Designing a minibinder against the bacterial phosphate transport accessory protein PhoU

Target sequence: MAAHLQREIEYLKKRILSLGDVVESAVHDAAVSIEQRNTSLASRVIQDDTEIDQQEVEVEEECLKILALHQPVAHDLRFIIAVLKINNDLERIGDLAVNIAERAVFLETQPKPDISFDFTAMAQTAQQMLKKSLDSLVNQNAHLARQVCAADDTIDDMNRQMYIKVQEAIAAHPQQMGAIIHLLSVSRHLERIADHTTNIAEDVIYMIEGQIVRHKTEKYK

Starting binder sequence: MDEQVNPAARYFFAVHAALERTEPGSGRAAILRAELEAALSRLIALILLSRREFREQRRRRRRHGQ

Predicted structure:
């Protein structure tokens, strides 16, 4: 294995982690913009997506360059392919954060609905899942990846609680239905973010072990 | 397009792992190497197409305010 390939791989690890940090911050800020009704923060999330997009293009180009120039084999090939695929999931997560921020801009035009839900706590759970999934990639840690897959139940529970609160709020304040449905959409976007982190974790397990990996409930399919 | 990327990636990883567990130089190893090359090419093509399509759709939505 050439020393150039290992330097490129270490650089790629740093870039995917750096991109992950930026995407995590976008998710956090989007959720805060909902809870605080902070349209300036929401606008920054939306504007900063072009920087995320550029970093994603650079990761993709680096993966393709390494594949073309070094023709990596064995574990190095699996790692580069995992990064290329995971970069796709990060792009989706960034877009979901923008979608949440766009809901914050809309909701500011509406009276504050009579519903209380801790979007910041839900976002923090999704952020922790994303961070763990990327750490599992760069550290080759299947145990950590399995923790991410197990944590998906926590997000599912939070989303179910939001659905119940939405039903109660609409029954009590039907005139607020439009704004309340937008808040349900925020919860659904956060759930989709967690789904992408689970996909990242599953890809890491496949990269390390080479077996079909599913959540524990997968055997009932 | 995204629905094809995940199973293609999982298939690539499975074929790669199977090759690593197979005796080098065997007929089975030769079959798995050919399959791996096809799986890799297909996966890369799917990823790039999926990202191109997603970026184009997102640019259109942002220009129209949705």
């Amino acid at each position: 294995m050439a020393a150039h390939l290992q330097r490129e791989i270490e650089y790629l690890k740093k870039r995917i982690l750096s991109l992950g940090d930026v995407v995590e911050s976008a998710v956090h800020d989007a959720a805060v913009s909902i809870e605080q009704r902070n349209t300036s923060l929401a606008s920054r999330v939306i504007q900063d997506d072009t920087e995320i997009d550029q970093q994603e293009v650079e990761v993709e180009e680096e993966c393709l360059k390494i594949l073309a120039l070094h023709q990596p084999v064995a574990h190095d090939l699996r790692f580069i392919i995992a990064v290329l695929k995971i970069n796709n999931d990060l792009e989706r997560i960034g877009d979901l954060a923008v979608n949440i921020a766009e809901r914050a801009v809309f909701l500011e035009t509406q009276p504050k609905p009579d519903i209380s839900f801790d979007f910041t706590a839900m976002a923090q759970t999704a952020q922790q899942m994303l961070k763990k999934s990327l750490d599992s990639l760069v550290n080759q840690n299947a145990h950590l990846a399995r923790q991410v897959c197990a944590a998906d139940d926590t997000i599912d529970d939070m989303n179910r609680q939001m659905y119940i609160k939405v039903q109660e709020a609409i029954a009590a304040h039907p005139q607020q239905m439009g704004a309340i449905i937008h808040l349900l959409s925020v919860s659904r976007h956060l759930e989709r973010i967690a789904d992408h982190t689970t996909n990242i974790a599953e890809d890491v397990i496949y990269m390390i072990e080479g077996q079909i990996v599913r959540h524990k409930t997968e055997k009932y399919k | 397009m995204d629905e094809q990327v995940n199973p293609a990636a999982r298939y690539f990883f499975a074929v790669h792992a199977a090759l690593e567990r197979t005796e080098p130089g065997s007929g089975r190893a030769a079959i798995l190497r050919a399959e791996l090359e096809a799986a890799l090419s297909r996966l890369i093509a799917l990823i790039l197409l999926s990202r191109r399509e997603f970026r184009e759709q997102r640019r259109r939505r942002r220009r129209h305010g949705q």

All structures and mutation effects described here come from computer prediction, not measurement.

1. Could you say whether E20→Q in the starting binder, our first template, is likely to hurt the interaction? Result: Yes, it is predicted to hurt badly. E20, on the binder's first helix, forms a salt bridge with target R78, and the variant cannot be placed reliably on the target. Glutamine is similar in size but neutral, so the charge probably matters. The template stays.

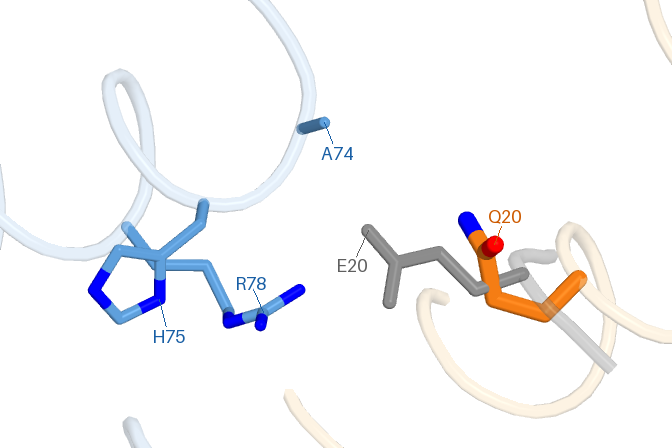
E20→Q laid onto the template's pose near target A74, H75 and R78, with the old side chain gray, the new one orange and target residues blue. Dashes in these pictures mark polar contacts in a single prediction; the discussion ignores those that don't recur across predictions.

2. If you tried V5→I + R10→L + F12→V, what would you anticipate? Result: A steep decline in predicted binding. In the template's first helix, V5 rests against target K85, R10 pairs with target E202 and D203 and lies against Y206, and F12 covers target L77 and I81. The variant has no dependable pose. Lost charge or lost hydrophobic bulk could be responsible, but this trial cannot separate them. The template stays.

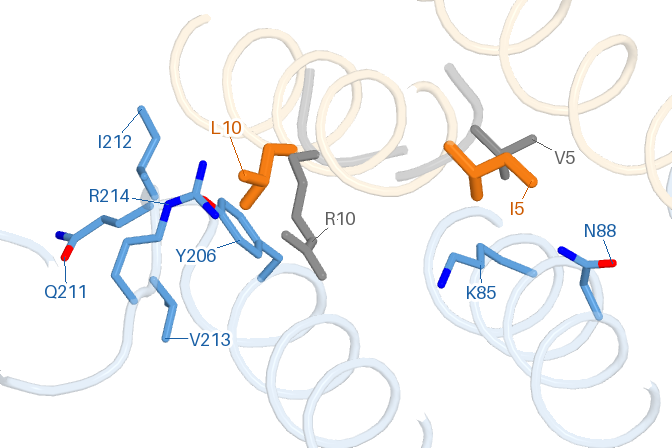
R10→L and V5→I laid onto the template's pose, with target residues including K85, N88 and Y206.

3. Does A14→V favour or disfavour binding? Result: It favours predicted binding. A14, on the first helix, only grazes target G210, whereas valine reaches target Y206, Q211 and I212. The branched nonpolar side chain appears to fill space that alanine leaves empty. This variant becomes the template.

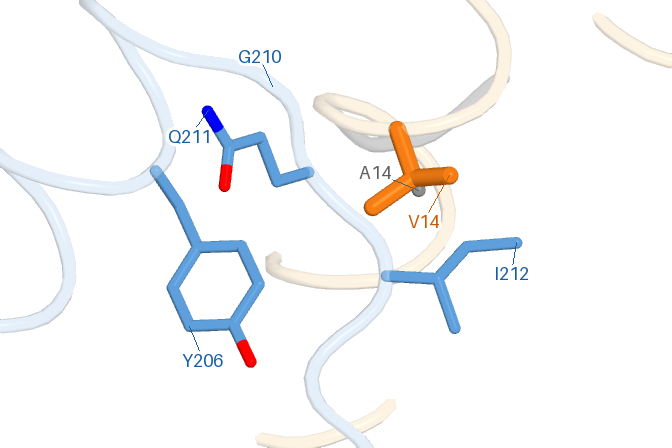
A14→V beside target Y206, G210, Q211 and I212.

4. What is the expected outcome of R61→N relative to the template? Result: Binding is likely impaired. R61, near the end of the binder's second helix, forms a salt bridge with target D95. Asparagine makes no lasting contact, presumably because it has neither the reach nor the charge. The mutation is dropped.

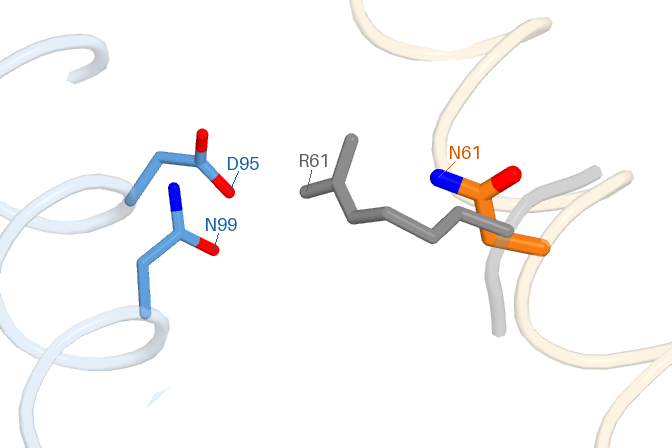
R61→N with target D95 and N99.

5. Is H16→Q likely to hurt the interaction? Result: Yes, the predicted loss is large. Binder H16, on the first helix, sits against target A74 and R78 and hydrogen-bonds to R78. With glutamine, no trustworthy pose emerges. Glutamine can also form hydrogen bonds, so the difficulty may lie in its length or flexibility. The template stays.

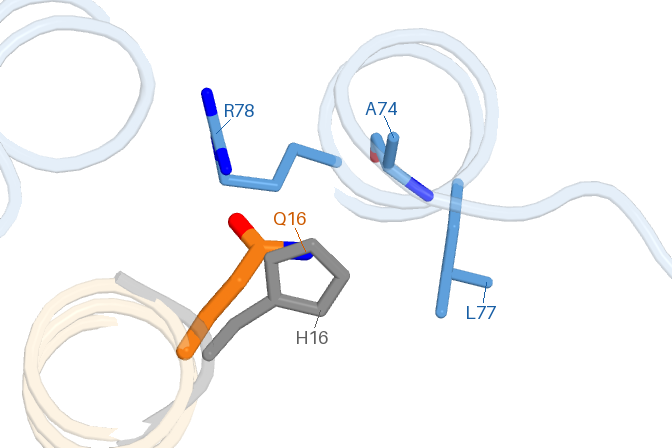
H16→Q laid onto the template's pose near target A74, L77 and R78.

6. What would you anticipate from R10→H? Result: Essentially no change in predicted binding. The binder's arginine forms a salt bridge with target E202 and lies against Y206. Histidine keeps the Y206 contact and hydrogen-bonds to target D203 instead, which may make up for the lost ion pair. The template keeps R10.

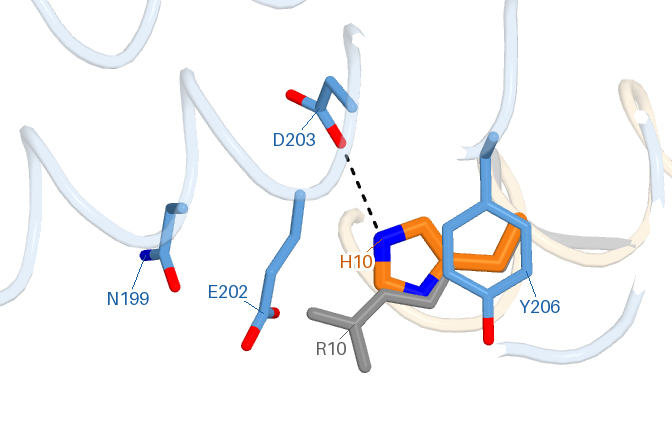
R10→H among target N199, E202, D203 and Y206.

7. Does H16→N favour or disfavour binding? Result: It is predicted to favour binding. Like histidine, asparagine lies against target A74 and R78 and hydrogen-bonds to R78. Elsewhere, binder N6 and R10 gain hydrogen bonds to target N199, and binder F12 now touches R78. Given the glutamine result, a compact polar side chain may let the first helix settle more closely. This variant becomes the template.

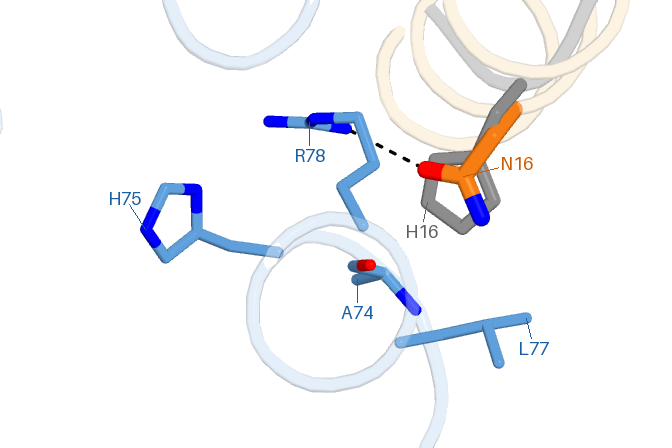
H16→N beside target A74, H75, L77 and R78.

8. How is F13→Q + I44→M + Q66→H expected to compare with the template? Result: Binding is likely to be severely impaired. In the template, F13 nestles among target R78, A82, Y206 and M207, I44 on the second helix touches target I81, and Q66 in the tail has no stable partner. The variant adopts a different pose, with Q13 at target M177, M44 at target V166 and Q167, and H66 making a backbone hydrogen bond with target K85. Losing the aromatic ring is a plausible cause, but no mutation is isolated. All are dropped.

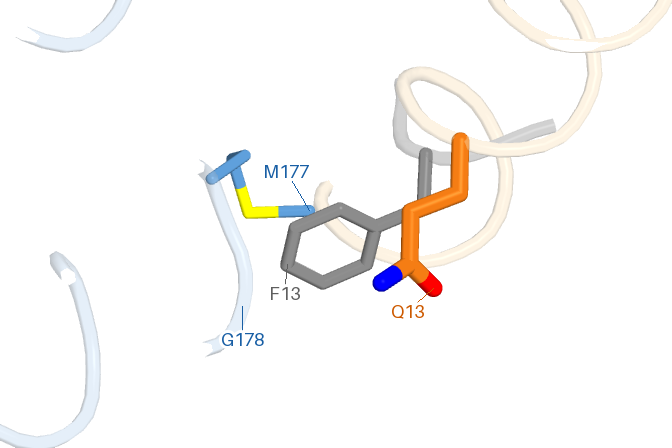
F13→Q near target M177 and G178, with the old binder laid onto the new pose.

9. Would F12→V on its own be likely to hurt the interaction? Result: Yes, predicted binding falls sharply. Binder F12 spans target L77, R78 and I81, while valine reaches only I81. Binder N16 and L36 move against L77, but binder N6 and R10 lose their hydrogen bonds to target N199. Valine seems too small for this patch, which may also help explain trial 2. The template stays.

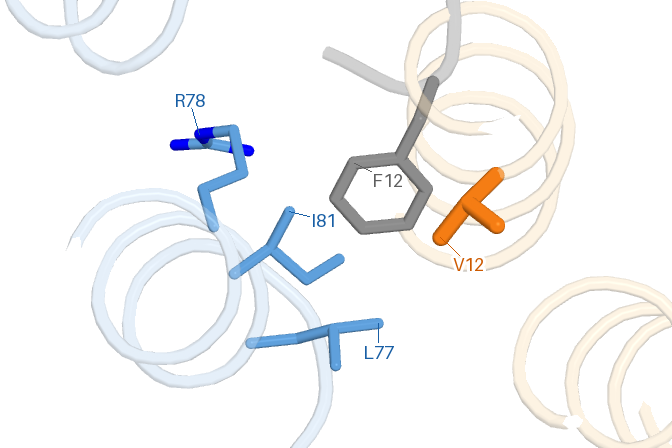
F12→V against target L77, R78 and I81.

10. If you tried N6→A + N16→S + R62→N, what would you expect? Result: Predicted binding is essentially unchanged. Binder position 6 gives up hydrogen bonds to target K85 and N199, and position 62 gives up salt bridges to target D49 and D95. Serine at 16 loses target A74 but still hydrogen-bonds to R78, and binder S50 gains a backbone hydrogen bond with target R92. The lost contacts may be dispensable, or the effects may cancel. The template stays.

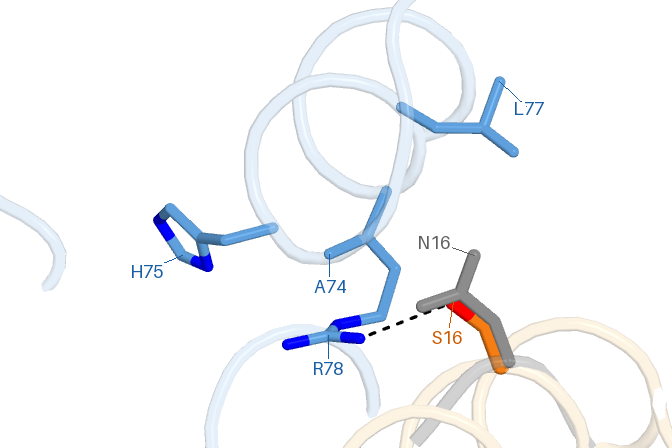
N16→S beside target A74, H75, L77 and R78.

11. Does R51→E favour or disfavour binding? Result: It disfavours predicted binding. R51, on the second helix, lies among target E56, E60, N88 and E91 and forms salt bridges with E60 and E91. Glutamate finds a partner in target R92 but brings its negative charge close to E56 and E91. Repulsion and the lost pairings probably outweigh that gain. The mutation is dropped.

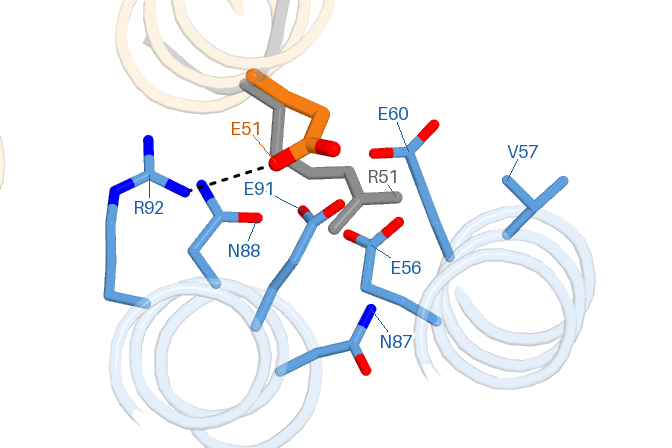
R51→E with target residues including E56, E60, E91 and R92.

12. What is the expected outcome of N6→D + L43→V + R51→K relative to the template? Result: Binding is likely improved. Binder D6 trades hydrogen bonds to target K85 and N199 for a salt bridge with K85, though it lies near the like-charged target D203. On the second helix, V43 settles against target I81, which leucine only brushed. K51 stays positive and pairs with target E56 and E60, where arginine paired with E60 and E91. Any of these could contribute, and all are carried into the new template.

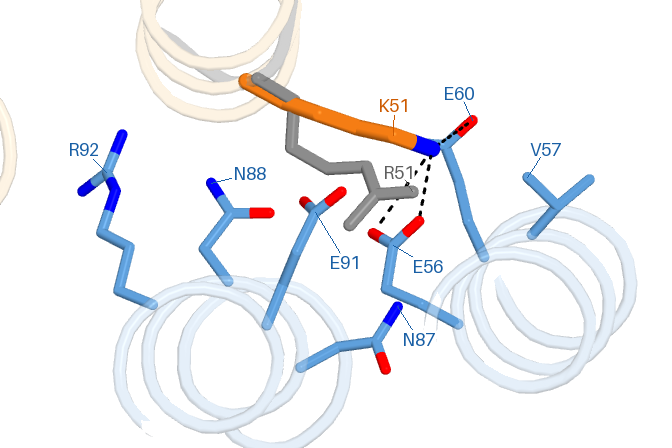
R51→K with target residues including E56, E60, N88 and E91.

13. Could you say whether V14→T + I47→L + R58→M is likely to hurt the interaction? Result: Yes, a large loss is predicted. Binder T14 merely skims target G210, where valine met Y206 and Q211. L47 keeps isoleucine's contact with target L84 and K85, but touches N88 without the earlier backbone hydrogen bond. Neutral M58 cannot make arginine's salt bridges to target D49, D53 and E91, and only just reaches N99. The losses at 14 and 58 are both plausible causes, and the template stays.

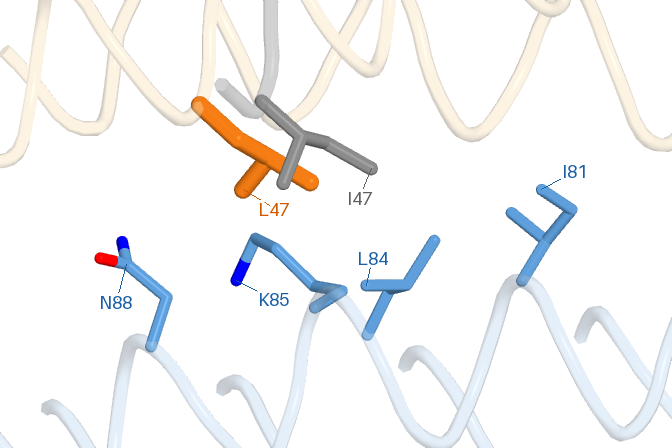
I47→L beside target I81, L84, K85 and N88.

14. What would you anticipate from F13→L + L36→S + R62→H? Result: A decline in predicted binding. Binder L13 still touches target R78, Y206 and M207 but no longer reaches A82, and binder N16 loses its hold on target A74. Position 36, on the second helix, has no persistent target contact before or after. H62 loses the salt bridges to target D49 and D95. Trial 10 tolerated that loss, so suspicion falls more on the smaller residue at 13 or an indirect effect of S36. The template stays.

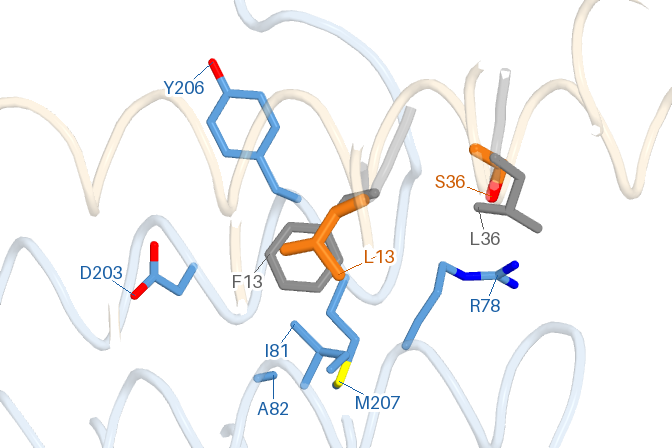
F13→L and L36→S, with target residues including R78, A82, Y206 and M207.

15. Does V14→F favour or disfavour binding? Result: Neither, according to the prediction. The binder's valine touches target Y206 and Q211, while phenylalanine rests against target I212 instead. The larger side chain seems to exchange one surface for another without net gain. The template keeps V14.

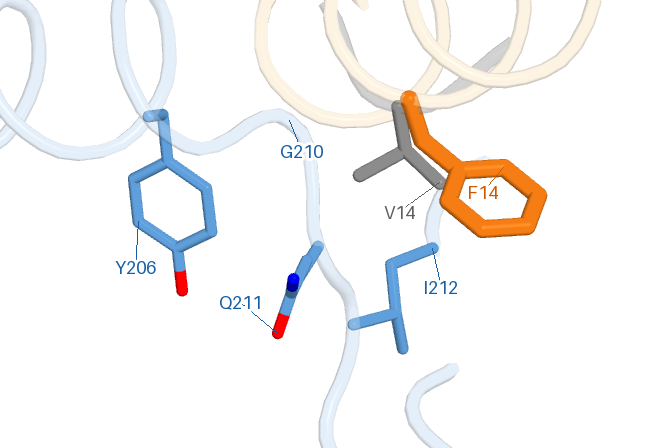
V14→F beside target Y206, G210, Q211 and I212.

The best design is the template from trial 12, carrying N6→D + A14→V + H16→N + L43→V + R51→K. Its interface is modelled with confidence, and it is predicted to bind far better than the starting binder.

Final binder sequence: MDEQVDPAARYFFVVNAALERTEPGSGRAAILRAELEAALSRVIALILLSKREFREQRRRRRRHGQ

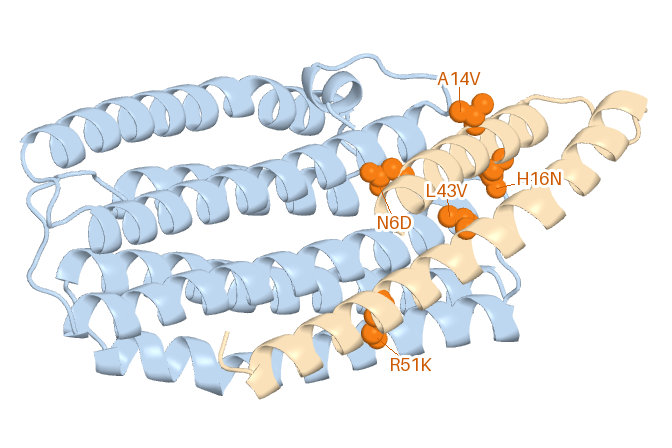
The whole final complex, with the target pale blue, the binder pale orange and the side chains that differ from the start shown as orange spheres.

What does PhoU want from a binder? The predictions favour large hydrophobic side chains on the first helix, with F12 over target L77 and I81 and, on less direct evidence, F13 against target A82, Y206 and M207. Binder position 14 does better with valine than alanine and gains nothing more from phenylalanine. On the second helix, nonpolar L40, V43, I44 and I47 cover the surface around target I81 and L84.

Near target R78, the predictions favour a negative charge at binder position 20 and a compact hydrogen-bonding residue at 16, with asparagine the best tried. The target's acidic stretch from D49 to E60, together with E91 and D95, suits positive residues at binder positions 51 and 61, and probably 58. Binder positions 6, 10 and 62 appear more forgiving.

The changes to avoid, on these predictions, are shrinking the binder's F12 to valine, neutralising E20, placing glutamine at 16, removing the long positive side chain at 61 and putting an acid at 51. Replacing F13 or R58 also looks risky, although each was changed only alongside other mutations.